The target was a bacterial cyclopropane-fatty-acyl-phospholipid synthase.

Target sequence: MGNDLFSRMLDPFMQYSCAYWKDADNLESAQQAKLKMICEKLQLKPGMRVLDIGCGWGGLAHYMASNYDVSVVGVTISAEQQKMAQERCEGLDVTILLQDYRDLNDQFDRIVSVGMFEHVGPKNYDTYFAVVDRNLKPEGIFLLHTIGSKKTDLNVDPWINKYIFPNGCLPSVRQIAQSSEPHFVMEDWHNFGADYDTTLMAWYERFLAAWPEIADNYSERFKRMFTYYLNACAGAFRARDIQLWQVVFSRGVENGLRVAR

Starting nanobody, numbered sequentially: DVQLVESGGGLVQAGGSLRLSCAASGFTPLTLKDYWGRQAPGKGREWVSDISADGDGTYYASSVKGRFTISRDNAKNTLYLQMNNLKPEDTALYYCVKEELFLLTQPRDVWGQGTQVTVSS

Here is the predicted structure of the unmutated complex.
């Protein structure tokens, strides 16, 4: 299976996204802190229905259902992810749908999207927020966790663009503000992009340590390219060319919303 | 965008052989794994065989081990599956698949359109 690399490089919840290092000194605790912070920002309460757009291998869905007594619907367009996420969440109130998020027409108390918005593309940002608006109850909270660019239409590293993110464009503050304004009040904008430098370097150390056990499945050329990939991304966050954002949206909560950090 | 085109399928009697090919064209992002999968009528997708980037590591589902051989030609960007001693239960639509990195998100599978293999008894 394709998980031999990621199962060794990532944390036990298979979080291929930025960890939160404020009070953590290792990858596992930093990823747990990120998961906990998401749940606190969403203000999860027992009995809520939660939509996880782009649920990946199901780590967040598992965490929410097991720790907060919520029911979770996760969506992915990958059959392998759907199978693995459903297996991870066996016994929990979690349903993983193999479905395009644009086809959803339901009502959720909370919506979360982690590491998916980067692939939507500027022409589709308006649709993205309209779909979220359609599926969120009036009193609901939406949390968007995404990589962002310091500048609209900033070119990424040419090698990354060629081999990893062809024709990709990371969102800017302006683009998110423009597409979300018709639908939501922006309650919080948390930038912790420096933590992605730390996260990527931790992944790199774990990748190197694991390499002897997985080398037969890859090539030395792959090792050099993957090394460049992780370090180029870390450098971009370190240089502040790109950032990591958690943005919290509502339709205006009575007495305001105090967002955890 | 990468395009994957399978060929070499067809109708064959049990005990026969076929050789499948998968040509990749267009822009090819960094690939984590290349493999063959299949989908029999009324069944879900099944992993068949995968191969390391250098071609030295090969792995097979137990149902095909000893009968199928995966190989690759990196100069031609082509993946092969030699299928010997075919059985009726091997009847399926066969796909080549590339598992690709995508910027700091879950890897994704790119599937070809498939080539039909039908094994008559």
């Amino acid at each position: 299976m394709g998980n031999d690399l990621f199962s060794r490089m990532l944390d036990p919840f298979m979080q291929y996204s930025c960890a939160y290092w404020k009070d953590a000194d290792n990858l596992e605790s930093a990823q747990q802190a990120k998961l906990k912070m998401i749940c606190e920002k969403l203000q999860l309460k027992p009995g809520m229905r939660v939509l996880d757009i782009g649920c990946g291998w199901g780590g967040l869905a598992h965490y929410m259902a097991s720790n907060y007594d919520v029911s979770v619907v996760g969506v992915t367009i990958s059959a392998e992810q759907q199978k693995m996420a459903q297996e991870r969440c066996e016994g929990l109130d979690v349903t993983i749908l193999l479905q395009d998020y644009r086809d959803l027409n339901d009502q959720f108390d909370r919506i979360v999207s982690v590491g998916m918005f980067e692939h939507v593309g500027p022409k589709n940002y308006d649709t993205y927020f309209a779909v979220v608006d359609r599926n969120l109850k009036p009193e609901g909270i939406f949390l968007l966790h995404t990589i962002g660019s310091k500048k609209t239409d900033l070119n990424v590293d040419p090698w990354i663009n060629k081999y990893i993110f062809p024709n990709g464009c990371l969102p800017s503050v302006r683009q998110i503000a423009q597409s979300s304004e018709p639908h939501f009040v922006m309650e919080d904008w948390h930038n912790f992009g420096a933590d992605y430098d730390t996260t990527l370097m931790a992944w790199y150390e774990r990748f190197l340590a694991a390499w002897p056990e997985i080398a037969d499945n890859y090539s030395e050329r792959f090792k050099r390219m993957f090394t460049y990939y992780l370090n180029a991304c870390a450098g971009a966050f370190r240089a502040r060319d790109i950032q990591l954002w958690q943005v919290v949206f509502s339709r205006g909560v009575e007495n305001g919303l105090r967002v955890a950090r | 965008d990468v395009q994957l085109v399978e060929s070499g399928g067809g109708l064959v009697q049990a005990g026969g052989s076929l050789r499948l090919s998968c040509a990749a064209s267009g822009f090819t992002p960094l690939t984590l794994k290349d493999y063959w999968g299949r989908q029999a009528p009324g069944k879900g997708r099944e992993w068949v065989s995968d191969i390391s980037a250098d071609g030295d590591g090969t792995y097979y589902a137990s149902s095909v081990k000893g009968r199928f051989t995966i190989s690759r030609d990196n100069a031609k960007n082509t993946l092969y599956l030699q299928m010997n001693n075919l059985k009726p239960e091997d009847t399926a639509l066969y796909y080549c698949v590339k598992e690709e990195l995508f910027l700091l998100t879950q890897p994704r599978d790119v599937w070809g359109q498939g080539t039909q293999v039908t094994v008559s008894s």

All structures and effects on binding described here were computed, not measured.

## Mutant 1: E99H, T105I

In the nanobody's CDR3, E99 sat near the like-charged target E80, while T105 touched target G115 and hydrogen-bonded to H119. The predicted effect of E99H with T105I was much weaker binding. The mutant could not be placed reliably on the target. Losing the threonine hydroxyl may have mattered, but neither mutation was tested alone.

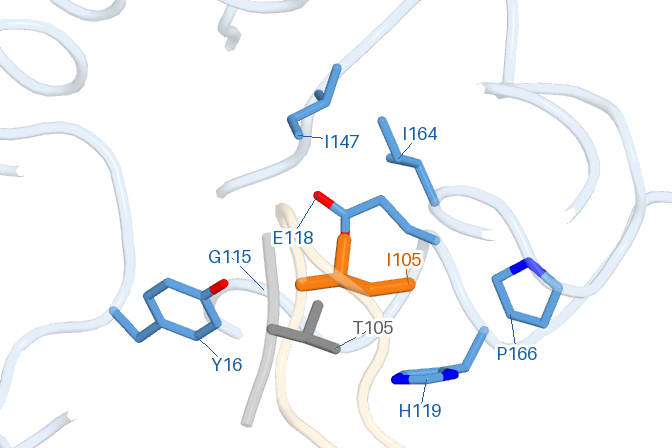
T105I near target G115 and H119, with the old side chain gray, the new one orange and target residues blue. Only one of the repeated predictions is pictured each time, with dashes for its possible hydrogen bonds; the text follows the consensus of the predictions, so the two can differ.

## Mutant 2: P107A

P107 in CDR3 rested against target F6 and W57, and its backbone hydrogen-bonded to Q81. Alanine was expected to weaken binding relative to the starting design. No dependable binding geometry emerged. The proline ring probably both stiffened the loop and fitted the aromatic patch.

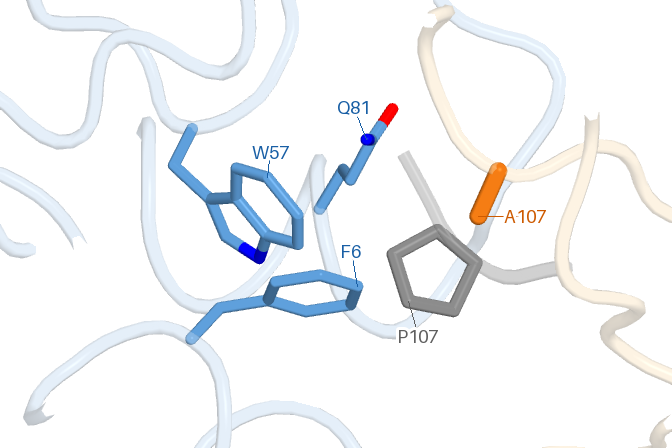
P107A with target F6, W57 and Q81.

## Mutant 3: Q106M, D109H

In CDR3, Q106 lay against target G56 and W57, and D109 was close to the acidic target E80. For predicted binding, Q106M with D109H was about neutral, so the starting design stayed. M106 kept the old contacts and added target Q81, while H109 only grazed S78 and E80. Extra contact and relief of a like-charge pairing apparently brought no net benefit.

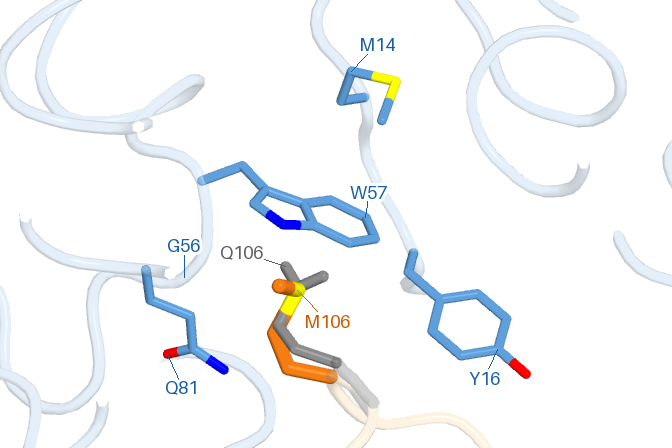
Q106M with target G56, W57 and Q81.

## Mutant 4: L101M, L103I

These CDR3 leucines met a hydrophobic part of the target, L101 at I164, F226 and Y229, and L103 at I164 and F165. With methionine and isoleucine in their places, computed binding became far weaker. The complex was too uncertain to assign contacts. Both replacements were nonpolar, suggesting that shape mattered at one or both positions.

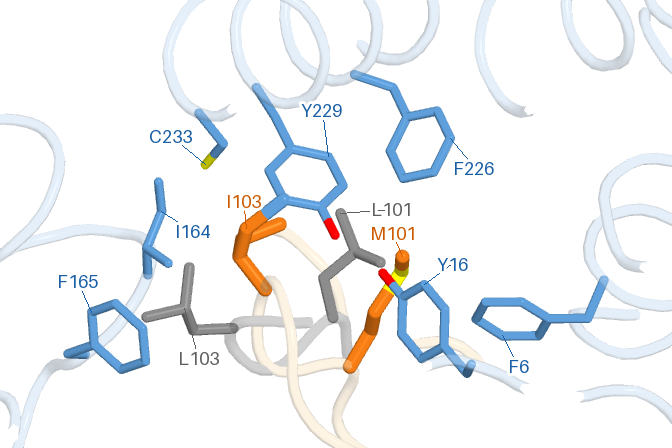
L101M and L103I with target I164, F165, F226 and Y229.

## Mutant 5: S52K, P107K

S52 in CDR2 touched target N217, and P107 covered target F6 and W57. Lysines at both positions were predicted to weaken binding greatly. As with P107A, no reliable placement was found, consistent with a need for the proline, although a long, charged side chain at 52 may also have hurt.

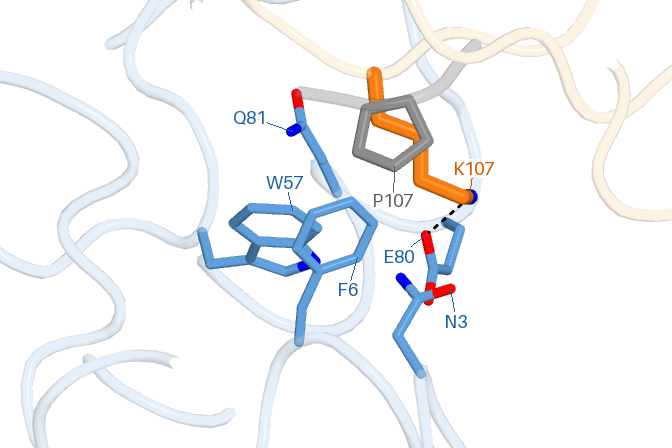
P107K with target F6, W57 and Q81.

## Mutant 6: A53F, Q106P

A53 in CDR2 touched target Y218, and Q106 touched target G56 and W57. For modelled binding, A53F with Q106P was beneficial, and this became the best design so far.

F53 reached target R221, F222 and M225, while P106 lay against target Y16 and W57. Nanobody K33 also gained a hydrogen bond to the target N217 backbone. A larger nonpolar surface and a stiffer CDR3 were both plausible causes, but could not be separated.

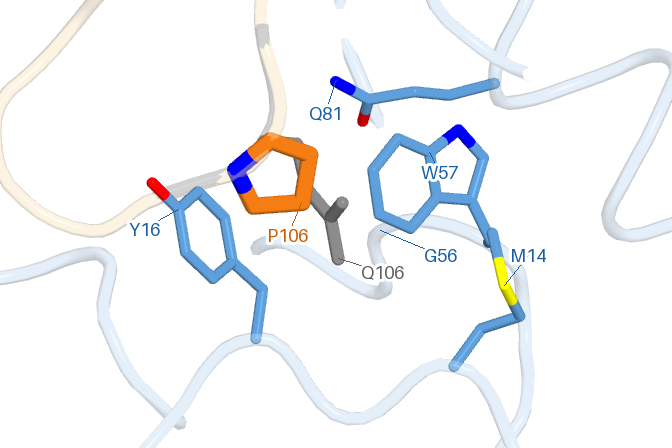
Q106P with target Y16, G56 and W57.

## Mutant 7: K33N

Besides making that hydrogen bond, K33 in CDR1 touched target M1, N217 and Y218. The computed effect of K33N was far weaker binding than in the best design so far. N33 kept only M1, and nanobody Y59 also lost contact with target N217. Asparagine was probably too short to span the gap that lysine had bridged.

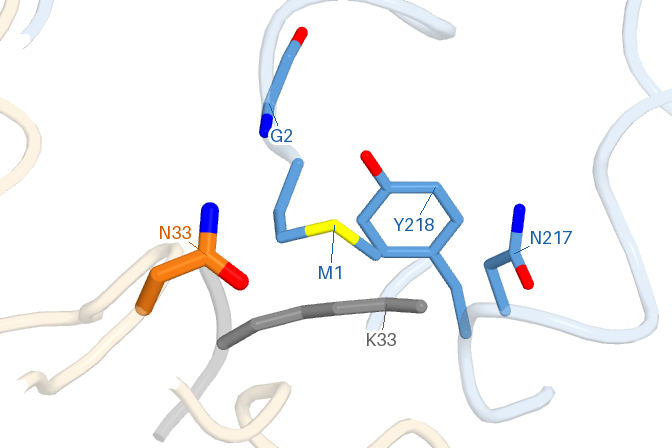
K33N with target M1, N217 and Y218.

## Mutant 8: D54R

D54 in CDR2 hydrogen-bonded to target S219 and touched R221. Arginine was expected to strengthen binding, and D54R was carried forward with A53F and Q106P.

The nanobody shifted, and R54 formed a salt bridge and a backbone-to-backbone hydrogen bond with target D216. Nanobody L30 gained contact with target F222 and F226, while K33 lost its hydrogen bond. Charge pairing likely helped, though the new seating may have contributed.

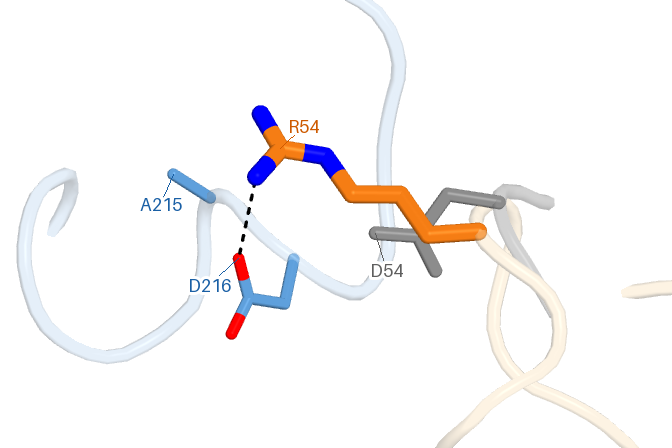
D54R with target A215 and D216, the old binder laid onto the new pose.

## Mutant 9: F53A, P106Q

F53 now lay along target N217, Y218 and S219, and P106 against target W57 and Q81. Restoring alanine and glutamine was detrimental to predicted binding.

A53 kept a backbone hydrogen bond to N217 but otherwise touched only Y218. Q106 hydrogen-bonded to Q81 and touched G56, but left W57. This suggested that F53, P106 or both still helped after the shift.

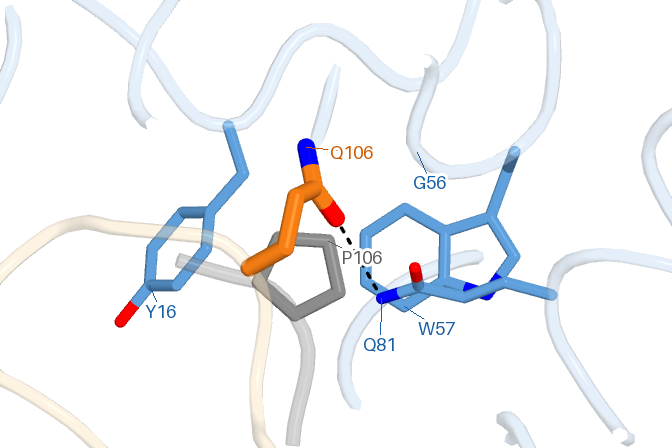
P106Q with target G56, W57 and Q81.

## Mutant 10: L104V, R108K

In CDR3, L104 reached target I147 and Y196, with a backbone hydrogen bond to Y229, whereas R108 only brushed target P166. With L104V and R108K, modelled binding became weaker.

V104 touched only target E118, and K108 had no consistent partner. Since R108 had made so little contact, the shorter reach of valine seemed the likelier cause.

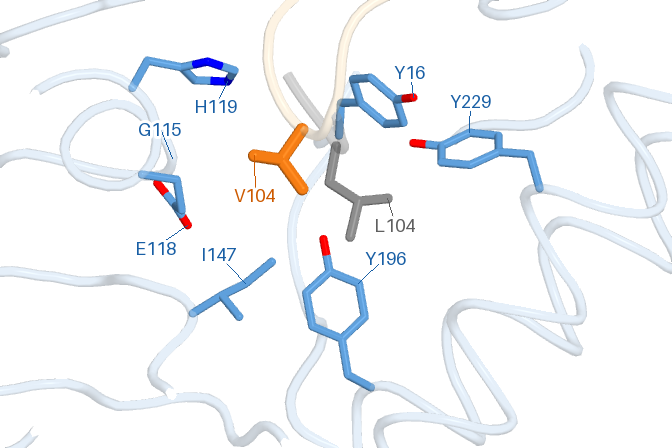
L104V with target E118, I147, Y196 and Y229.

## Mutant 11: L32N, L101P

L32 in CDR1 sat among target F6, Y218 and F222, and L101 among target I164, F226 and Y229. L32N with L101P was predicted to weaken binding.

The nanobody moved, leaving N32 without a stable contact and P101 touching only target M1. A polar amide probably suited the aromatic patch poorly, and proline may have distorted CDR3.

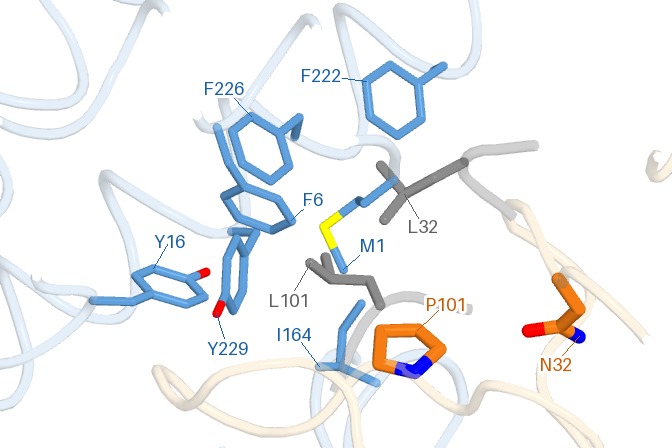
L32N and L101P with target F6, I164, F222 and F226.

## Mutant 12: E100I, F102V

In CDR3, E100 had no lasting contact with the target, and F102 leaned on target H119. For computed binding, E100I with F102V was beneficial, and both joined the best design so far.

I100 likewise had no steady partner, and V102 only skimmed target Y16, H119, I164 and Y229. Nanobody R54 lost its backbone hydrogen bond to target D216, while nanobody D56 no longer sat near that like charge. The contacts did not clearly explain the gain.

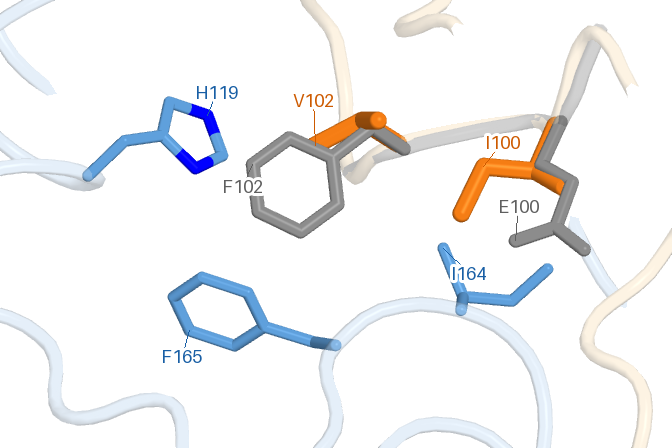
E100I and F102V with target H119, I164 and F165.

## Mutant 13: S52G, L103S

S52 touched target N217, while L103 lay against target I164 and F165 and hydrogen-bonded through its backbone to H119. The expected effect of S52G with L103S was much weaker binding.

G52 hardly reached N217. S103 still touched F165, but its backbone now bonded to I164, and nanobody L30 and L101 both lost contact with that target residue. Together with mutant 4, this hinted that leucine at 103 organized the hydrophobic cluster, though it was never changed alone.

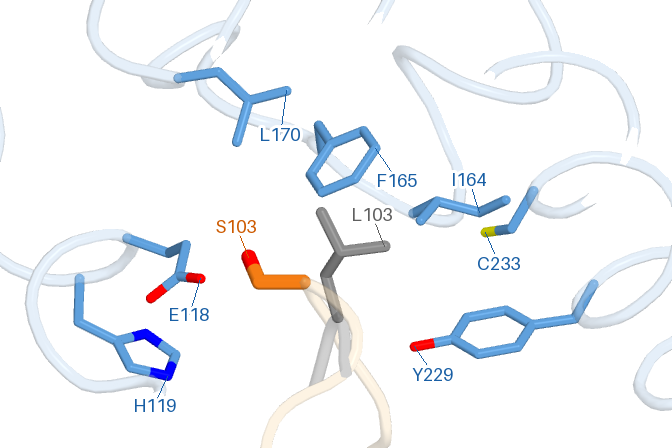
L103S with target H119, I164 and F165.

## Mutant 14: E99R, T105V

E99 still sat near target E80, and T105 touched target H119 and hydrogen-bonded to the G115 backbone. E99R with T105V was predicted to weaken binding.

R99 contacted E80, and V105 touched G115 and H119 without the hydrogen bond. Valine resembles threonine in shape, so the missing hydroxyl was a plausible cause, as in mutant 1. However, both mutants also replaced E99.

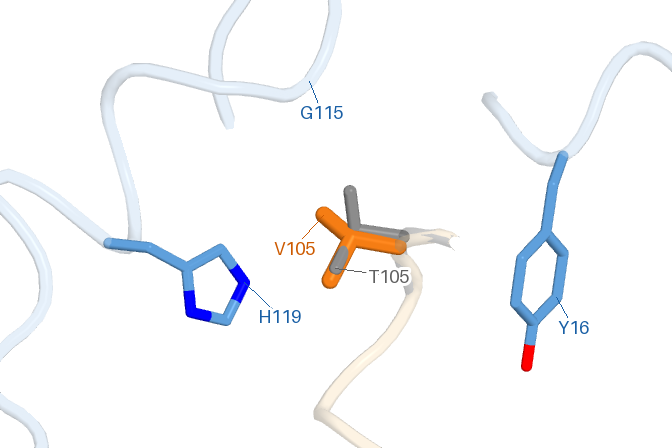
T105V with target Y16, G115 and H119.

## What the predictions favored

The best design overall was mutant 12, which carried A53F, D54R, E100I, F102V and Q106P. It had a confidently modelled interface and was predicted to bind far better than the start.

Final sequence: DVQLVESGGGLVQAGGSLRLSCAASGFTPLTLKDYWGRQAPGKGREWVSDISFRGDGTYYASSVKGRFTISRDNAKNTLYLQMNNLKPEDTALYYCVKEILVLLTPPRDVWGQGTQVTVSS

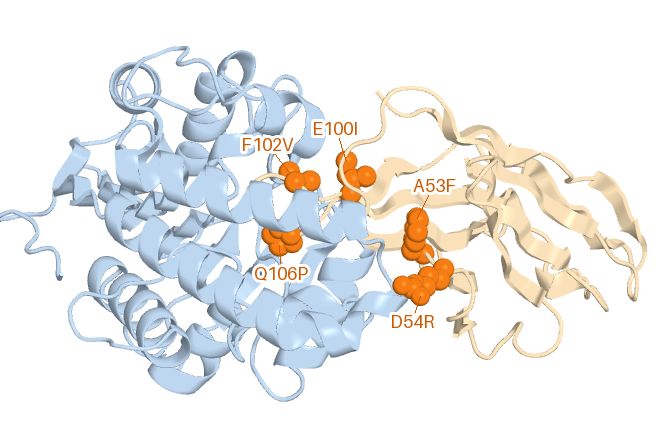
The final complex, with the target pale blue, the binder pale orange and side chains that differ from the start as orange spheres.

The predictions favored a core of nanobody leucines at 30, 32, 101, 103 and 104 against the target's largely aromatic surface, including F6, I164, F165, Y196, F222, F226 and Y229. Beside it, they favored a small hydrogen-bonding threonine at 105 and prolines at 106 and 107 against target W57. Isoleucine at 100 and valine at 102 were preferred as a pair, despite little direct contact.

Along target residues 216 to 219, the preferred nanobody residues were lysine at 33, serine at 52, an aromatic ring at 53 and arginine at 54, with only 33 and 54 tested singly.

The predictions argued against shortening K33 or replacing P107. On the evidence of paired mutations, they also disfavored reshaping the core leucines, making them polar or removing the T105 hydroxyl. No mutant that removed a negative charge near target E80 improved predicted binding.